# Editing a Nanobody Against a Sulfurtransferase

A tyrosine sat on a helix in the middle of today's binding site, with a histidine nearby and a pair of phenylalanines at the end of the chain. Our target was a sulfurtransferase from Thermodesulfobacteriota, possibly just one domain of it, and our binder was a 112-residue nanobody. Every structure and every shift in binding you'll hear about came from computation, with no measurement to confirm it.

The target: MISHYLELNGKRYLLSDNYQLLDLTSWDFQIRDYIARQLNLKLSDDHVKVIELIRRSYEQREKHPFVRVVTADMAREMGPEKGTMRYFYGLFPKGIHQAFQLAGLPMQGFCF

The starting nanobody: EVQLVESGGGLVQAGGSLRLSCVASGINLEFMPMAWYRQPPGNERDWVATIFLSEIKYADSVKGRFTVSRDNAKNTLYLQMNSLEPEDTATYYCWDKDSDIWGQGTLVTVSS

A model of the two together, with the target as the first chain:
Amino acid sequence: MISHYLELNGKRYLLSDNYQLLDLTSWDFQIRDYIARQLNLKLSDDHVKVIELIRRSYEQREKHPFVRVVTADMAREMGPEKGTMRYFYGLFPKGIHQAFQLAGLPMQGFCF
Amino acid sequence: EVQLVESGGGLVQAGGSLRLSCVASGINLEFMPMAWYRQPPGNERDWVATIFLSEIKYADSVKGRFTVSRDNAKNTLYLQMNSLEPEDTATYYCWDKDSDIWGQGTLVTVSS
């Protein structure tokens, strides 16, 4: 894996060549917004709320949440009209793996 | 919401070919980890193939005979089945791993 440091406002972040954050403890709004720019995604308040829901879910369970877990959390914290797969995929058109990258979660092994 | 619809099943003689389609709505298949499964009569669902981005994997029993492809403009996943044998008789399903949505299935019957 090829990695590099990025410095933002005096703080250094370790990134892979595809903009995956490699040290989860360094995650903050600065690296979140930087990654969003690299992915060409403009973050709304609702994007930020969902990214934070995903981070809390991961920290609590030590596993990547399924879409239905995320939408259930969205319904509880943002209202049932926003807790749908349609609304989730409207925010993250490239799917939950895009949201994971923005949330600074570790890369998932792909196994069927 | 998210919906997957399979089509293209039917009766075919051993040695023949069929192409199955899976049309998606509510998600963009280009970015989703998708799979084909099949369920032979009276048996469990068996994994057939997966596609995620540019990575495609096949079960050993179908390698060289089946090909997965995707038409992003039509939001459609395909399974091209060649050199069919009676053992390939099954209901074939497409599956979106992230949303855990299954299609209704399409029946393939291979006669000797």
């Amino acid at each position: 894996m090829i990695s590099h440091y990025l410095e933002l406002n005096g703080k250094r972040y370790l990134l892979s060549d595809n903009y995956q954050l490699l040290d989860l403890t360094s995650w903050d709004f600065q690296i979140r917004d930087y990654i969003a720019r690299q992915l060409n995604l403009k973050l709304s308040d609702d994007h930020v709320k969902v990214i934070e829901l995903i981070r809390r879910s991961y920290e609590q369970r030590e596993k990547h949440p399924f879409v239905r877990v995320v939408t259930a959390d969205m319904a509880r914290e943002m209202g049932p009209e926003k807790g749908t797969m349609r609304y989730f995929y409207g925010l993250f058109p490239k799917g939950i793996h895009q949201a994971f990258q923005l949330a600074g979660l570790p890369m998932q092994g792909f196994c069927f | 919401e998210v919906q997957l619809v399979e089509s293209g099943g039917g009766l075919v003689q051993a040695g023949g070919s069929l192409r199955l389609s899976c049309v998606a709505s509510g998600i963009n298949l280009e970015f989703m980890p998708m799979a084909w499964y099949r369920q032979p009569p009276g048996n469990e669902r068996d994994w057939v193939a997966t596609i995620f981005l540019s990575e495609i994997k096949y079960a050993d029993s179908v390698k060289g005979r089946f090909t997965v492809s995707r038409d992003n403009a039509k939001n459609t996943l395909y399974l091209q089945m060649n050199s069919l044998e009676p053992e390939d008789t099954a209901t074939y399903y497409c599956w979106d791993k992230d949303s855990d949505i299954w299609g209704q299935g399409t029946l393939v019957t291979v006669s000797s």

I'll number residues sequentially along each chain, without an antibody numbering scheme. At the outset, the nanobody's CDR1 loop lay against target Y89, K94 and G95 and reached toward F110 and F112. CDR2 met target H97 and both phenylalanines, while CDR3 met M85, I96, H97 and F112. A script chose edits to the nanobody, and each trial was compared with the best design so far, which I'll call the reference.

## Trial 1: D98N

We began in CDR3, where D98 packed against target I96 and H97 and hydrogen-bonded to the histidine. The modeled complex suggested that D98N greatly loosened binding. The variant had no reliable placement on the target. Asparagine keeps aspartate's shape but loses its charge and turns an acceptor into a donor, so I inferred that H97 favored the carboxylate.

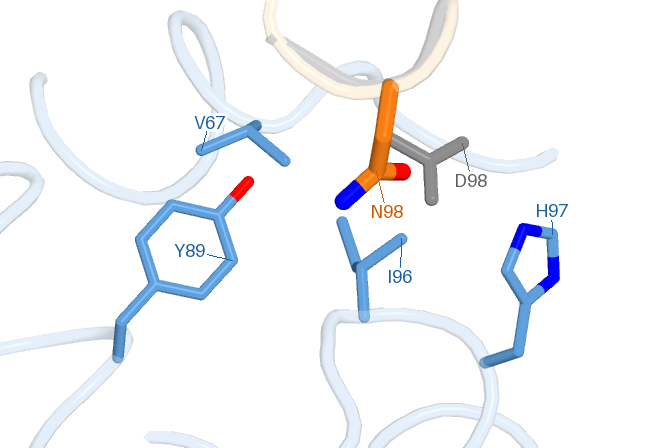
D98N laid onto the reference pose near target V67, Y89, I96 and H97, with the old side chain gray, the new one orange and target residues blue. In every panel, a dashed line is a polar contact in that particular model; some don't hold up in repeat predictions, and the text doesn't count them.

## Trial 2: M32A

In CDR1, M32 rested on target Y89 and G95. My read on the M32A prediction was probably no real difference, and we kept the reference. Alanine made no lasting contact, but backbone-mediated hydrogen bonds appeared from binder K57 to target F110 and from binder D98 to target V67. Either the methionine contributed little or those bonds compensated.

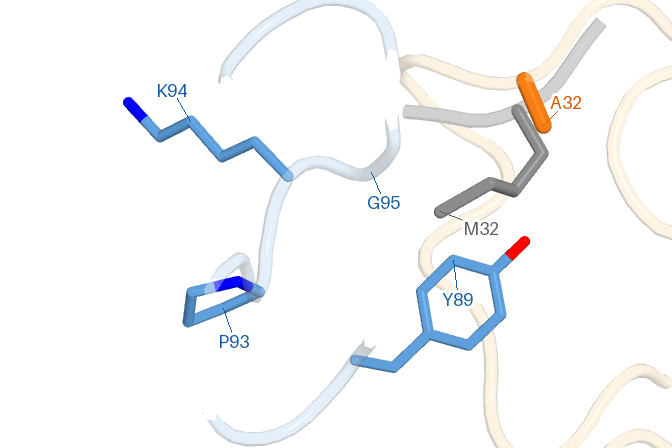
M32A beside target Y89, P93, K94 and G95.

## Trial 3: F31L+P33N+T50E+D98W

Binder F31 lay on target K94, P33 on F110 and F112, T50 on F112, and D98 on I96 and H97. By the prediction, these edits probably left the binder holding far less tightly. No convincing pose emerged. Losing the aspartate was an obvious suspect, though polar groups beside the phenylalanines could also have hurt.

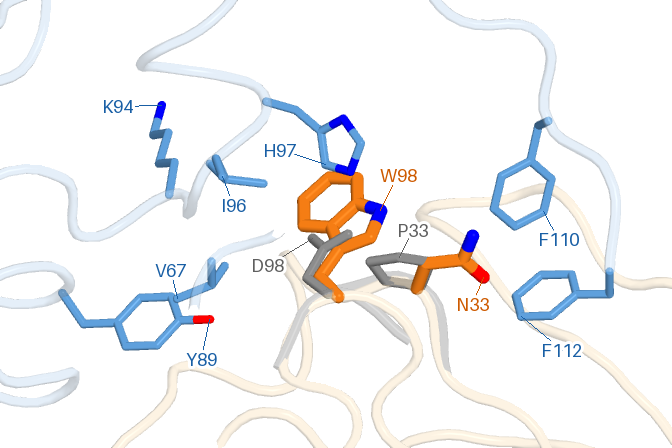
D98W and P33N laid onto the reference pose, with target residues including I96, H97, F110 and F112.

## Trial 4: I27R+F31W+K57R+D98N

Binder I27 touched target Y89, F31 touched K94, K57 grazed F110, and D98 bonded to H97. For this variant, predicted affinity fell steeply, and the model could not settle on a binding mode. D98N had done that alone, so we learned little about its companions.

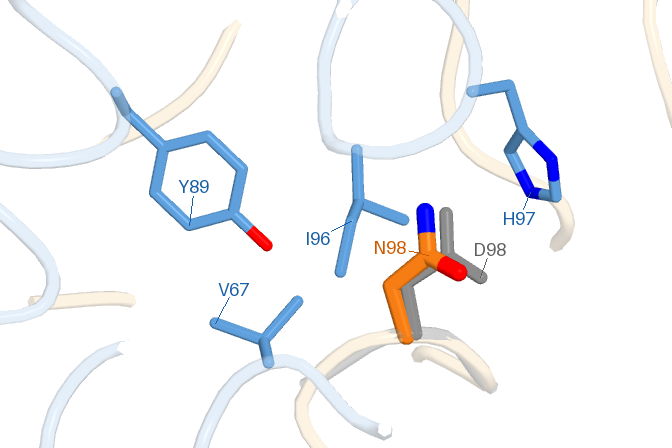
D98N laid onto the reference pose near target V67, Y89, I96 and H97.

## Trial 5: E55L

In CDR2, E55 only brushed target F110. The model suggested that E55L loosened binding. You might have expected leucine to suit a phenylalanine, but it found no stable contact. Perhaps this exposed position preferred a polar side chain; the contacts alone didn't explain the loss.

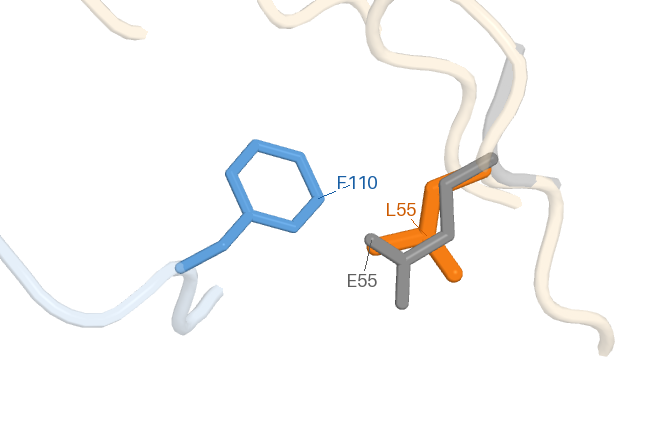
E55L near target F110.

## Trial 6: I27V+F31R+S99A+D100V

Binder I27 met target Y89, F31 met K94 and S99 met M85, while D100 had no regular partner. I read the prediction as a large loss in affinity, with no trustworthy pose. Arginine beside target K94 might have been repelled, but I couldn't separate that from the other edits.

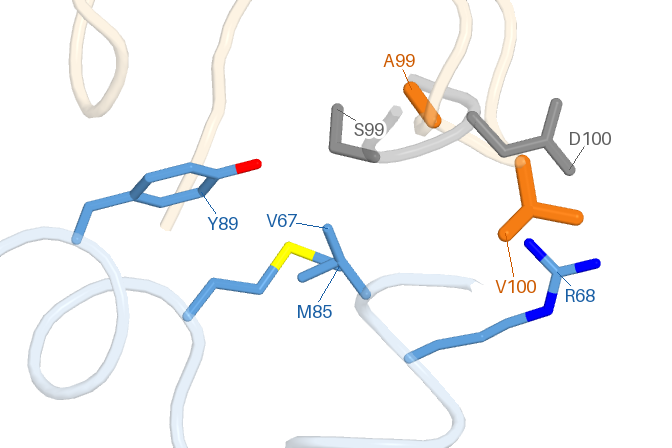
D100V and S99A laid onto the reference pose near target V67, R68, M85 and Y89.

## Trial 7: I27K+T50D+D96E+S99T

Binder I27 packed on target Y89, which D96 just reached; T50 sat against F112, and S99 against M85. The set probably left the binder much weaker, according to the model, which found no dependable arrangement. Charges at 27 and 50, where neutral side chains had met aromatic rings, were plausible causes.

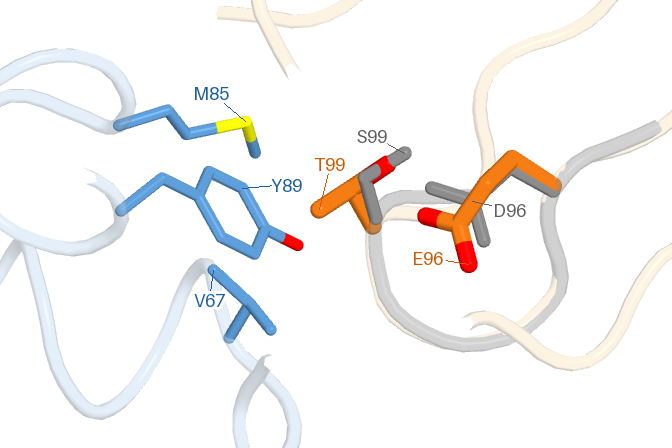
S99T and D96E laid onto the reference pose near target V67, M85 and Y89.

## Trial 8: F52M

In CDR2, F52 spanned target H97 and F110. For F52M, computed affinity stayed about level, so the reference stood. Methionine kept F110 and let go of H97. Meanwhile, binder E1 gained a backbone hydrogen bond with target R86, and binder K97 packed on target C111 and bonded to its backbone. A flexible hydrophobic side chain apparently sufficed, perhaps helped by those additions.

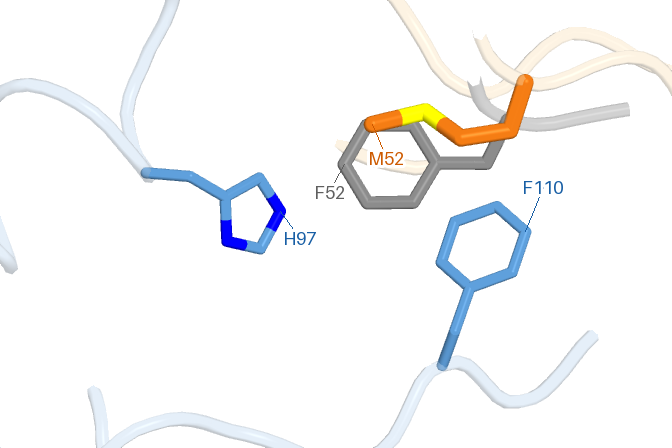
F52M beside target H97 and F110.

## Trial 9: P33G+T50E+F52D+S99N

Binder P33, T50 and F52 together covered target F110 and F112, with F52 also on H97; S99 touched M85. The modeling suggested sharply loosened binding and offered no credible pose. Removing proline and bringing acids against a hydrophobic patch seemed a likely cause, though no edit was isolated.

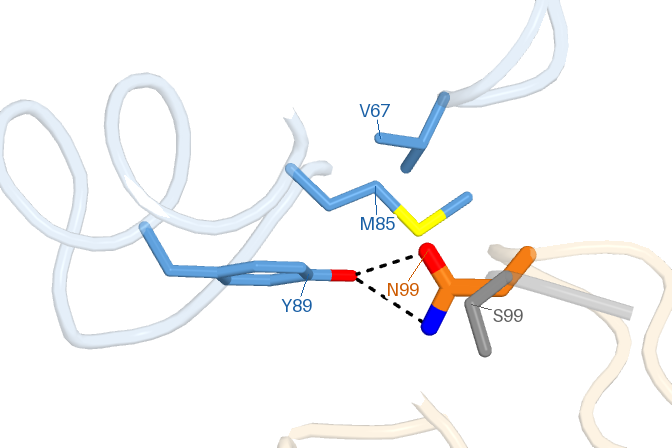
S99N near target V67, M85 and Y89.

## Trial 10: G26L

G26, in CDR1, made only glancing contact with target Y89. My read on the modeled G26L complex was a probable gain in affinity, and it became the reference. Leucine packed against target R86. Arginine has a hydrocarbon stalk beneath its charged tip, and leucine likely covered surface that glycine couldn't reach.

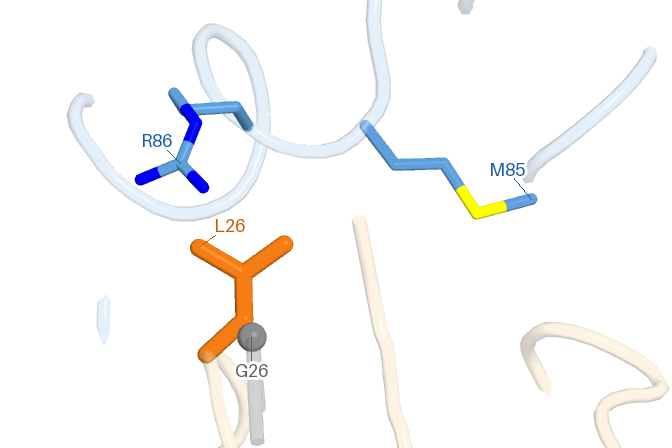
G26L beside target M85 and R86.

## Trial 11: F31I+E55D+K57R+W95F

In this reference, binder F31 lay on target K94, E55 and K57 touched F110, and W95 skimmed F112. These edits probably left binding far weaker, the prediction said, and the pose became uncertain. Each looked conservative, but losing the ring at 31 or shortening the side chains at 55 and 95 may have spoiled the fit.

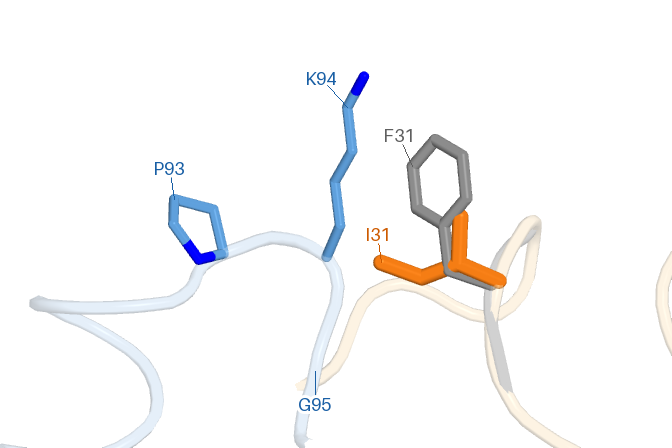
F31I laid onto the reference pose near target P93, K94 and G95.

## Trial 12: L26G+E55K+I56T+S99T

Binder L26 leaned on target R86, E55 on F110 and S99 on M85; I56 had no consistent contact. For this variant, predicted affinity dropped a long way. K55 still met F110, T56 grazed it, binder T50 gained it, and T99 reached both M85 and Y89. But G26 gave up R86, binder V2 lost target Y89, and binder M32 lost target G95. Undoing the leucine likely explained part of the fall.

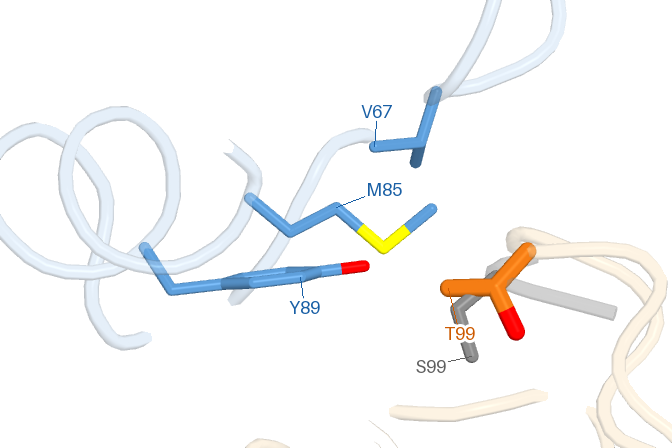
S99T beside target V67, M85 and Y89.

## Trial 13: F31Y+M32Q+P33I+E55R

Binder F31 touched target K94, M32 touched Y89 and G95, P33 touched F112, and E55 touched F110. The modeled complex suggested essentially unchanged binding, so the edits weren't kept. Y31 held K94, Q32 hydrogen-bonded to Y89, I33 shifted to H97, and R55 stayed on F110. Binder T50 gained target F110, while binder V2 lost Y89. Gains and losses may simply have balanced.

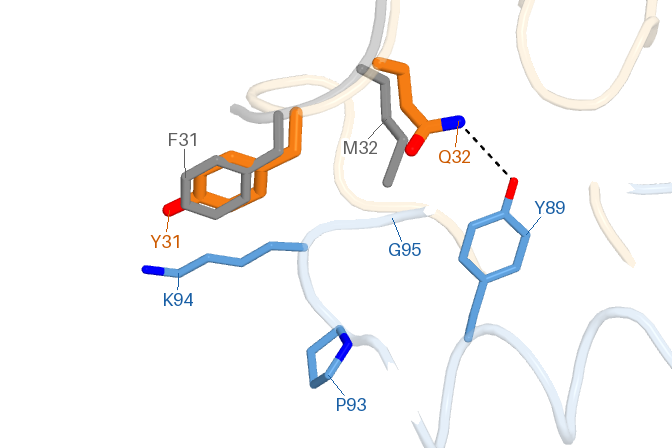
M32Q and F31Y beside target Y89, P93, K94 and G95.

## Trial 14: F31Y+M32E+E55R+S99T

Again, binder F31 met target K94, M32 met Y89 and G95, and E55 met F110, while S99 met M85. I read this prediction as a probable gain, and all four edits entered the reference. Y31 kept K94, and E32 both packed on Y89 and hydrogen-bonded to it. T99 nestled among V67, M85 and Y89. R55 had no steady partner, and binder V2 lost Y89.

A carboxylate is a good acceptor for a tyrosine hydroxyl, and threonine adds a methyl for packing, so both plausibly helped. Neither was tested alone, though, and S99T had also appeared in much weaker predictions.

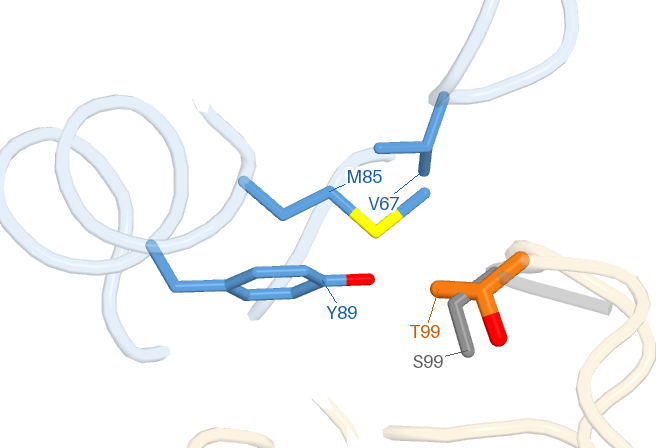
S99T beside target V67, M85 and Y89.

## Trial 15: L26Y+Y31N+D96R+D100T

By now, binder L26 contacted target M85 and R86, Y31 contacted K94, D96 brushed Y89, and D100 formed a salt bridge with R68. The edits probably left the binder far less tightly bound, since the model no longer placed it reliably. Removing two acids and adding an arginine near basic target residues could have hurt, as could losing the ring at 31.

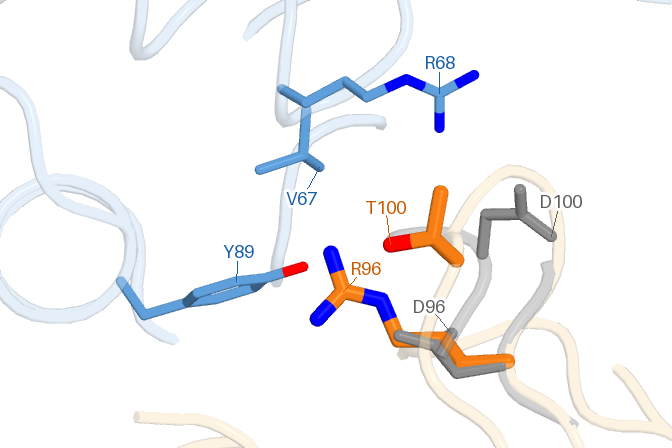
D100T and D96R laid onto the reference pose near target V67, R68 and Y89.

## Trial 16: R55K

Binder R55 had no persistent contact with the target. For R55K, computed affinity held level, and arginine stayed. Lysine found no partner either, which fit an exposed position tolerating long, charged side chains. The salt bridge from binder D100 to target R68 disappeared, hinting that it wasn't essential.

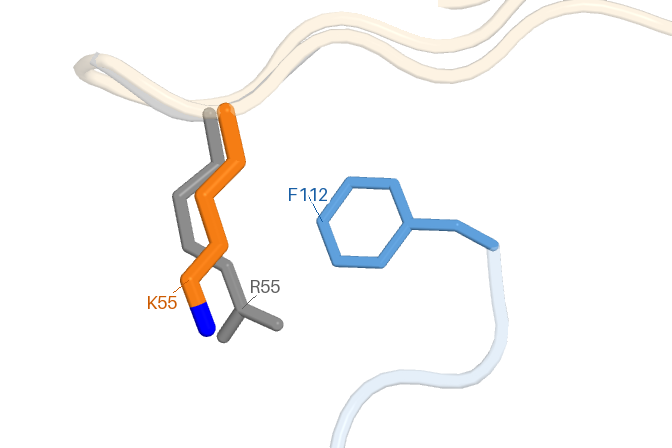
R55K with target F112.

## Trial 17: I51F

In CDR2, I51 scarcely reached target F112. The model suggested that I51F made no appreciable change to binding, and we retained isoleucine. The new ring made no regular target contact, so its extra bulk probably lay outside the interface.

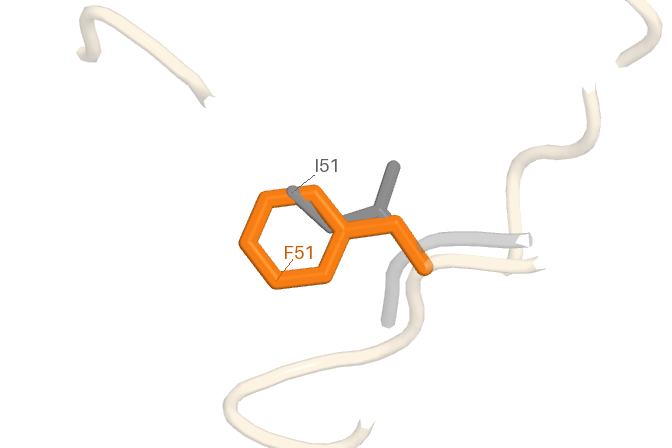
I51F, with no target residue close enough to be drawn.

## Trial 18: N28G

In CDR1, N28 lightly touched target P93. My read on the N28G prediction was a probable loss in affinity, so the reference stood. Glycine had no stable contact, and binder L26 came away from target M85 and R86, although binder I101 picked up M85. I suspected that a more flexible loop had let the leucine drift.

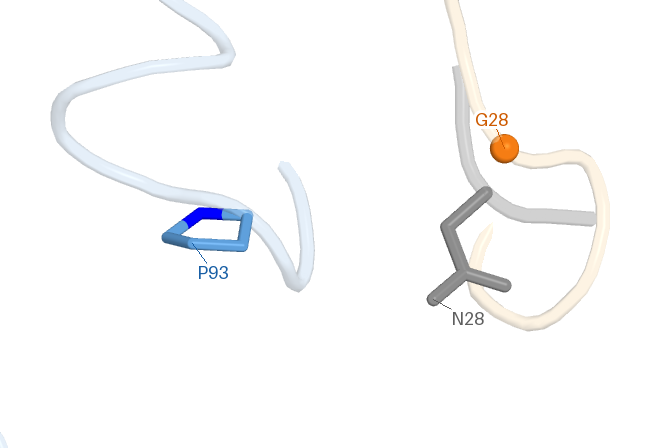
N28G near target P93.

## What the target favored

The best design was the one from trial 14, carrying G26L+F31Y+M32E+E55R+S99T. It had a confidently modeled interface and was predicted to bind far better than the start.

Its sequence: EVQLVESGGGLVQAGGSLRLSCVASLINLEYEPMAWYRQPPGNERDWVATIFLSRIKYADSVKGRFTVSRDNAKNTLYLQMNSLEPEDTATYYCWDKDTDIWGQGTLVTVSS

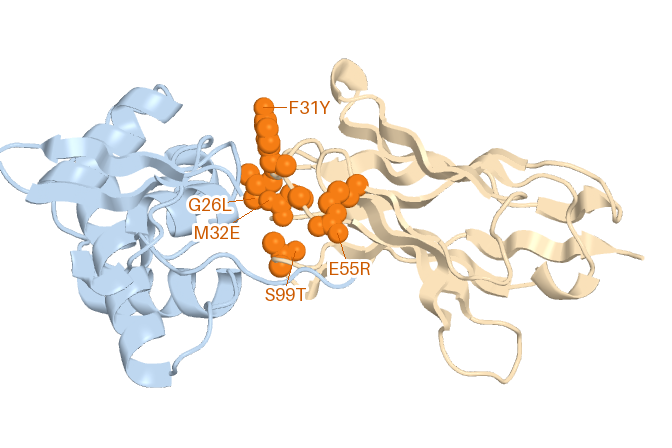
The whole final complex, with the target pale blue, the binder pale orange and side chains that differ from the start as orange spheres.

So what did the predictions favor? The clearest preference was aspartate at binder 98, packed on target I96, hydrogen-bonded to H97 and joined backbone to backbone with V67. The only gain from a lone edit came from leucine at 26, which ended up against target M85 and R86, with binder V2 also on M85.

Around target Y89, the best design used hydrophobic I27, hydrogen-bonding E32 and compact T99, although the last two were supported only as part of a group. It kept an aromatic ring at binder 31 against target K94. Over target F110 and F112, the predictions favored neutral side chains: threonine at 50 and phenylalanine or methionine at 52. Binder D100 paired with target R68, but that bridge seemed dispensable.

The edits to avoid, on these predictions, were replacing D98, returning 26 to glycine, and putting glycine at 28 or leucine at 55. Acids facing the target's phenylalanines and nonaromatic residues at 31 also looked unfavorable, though they were only ever tried alongside other edits.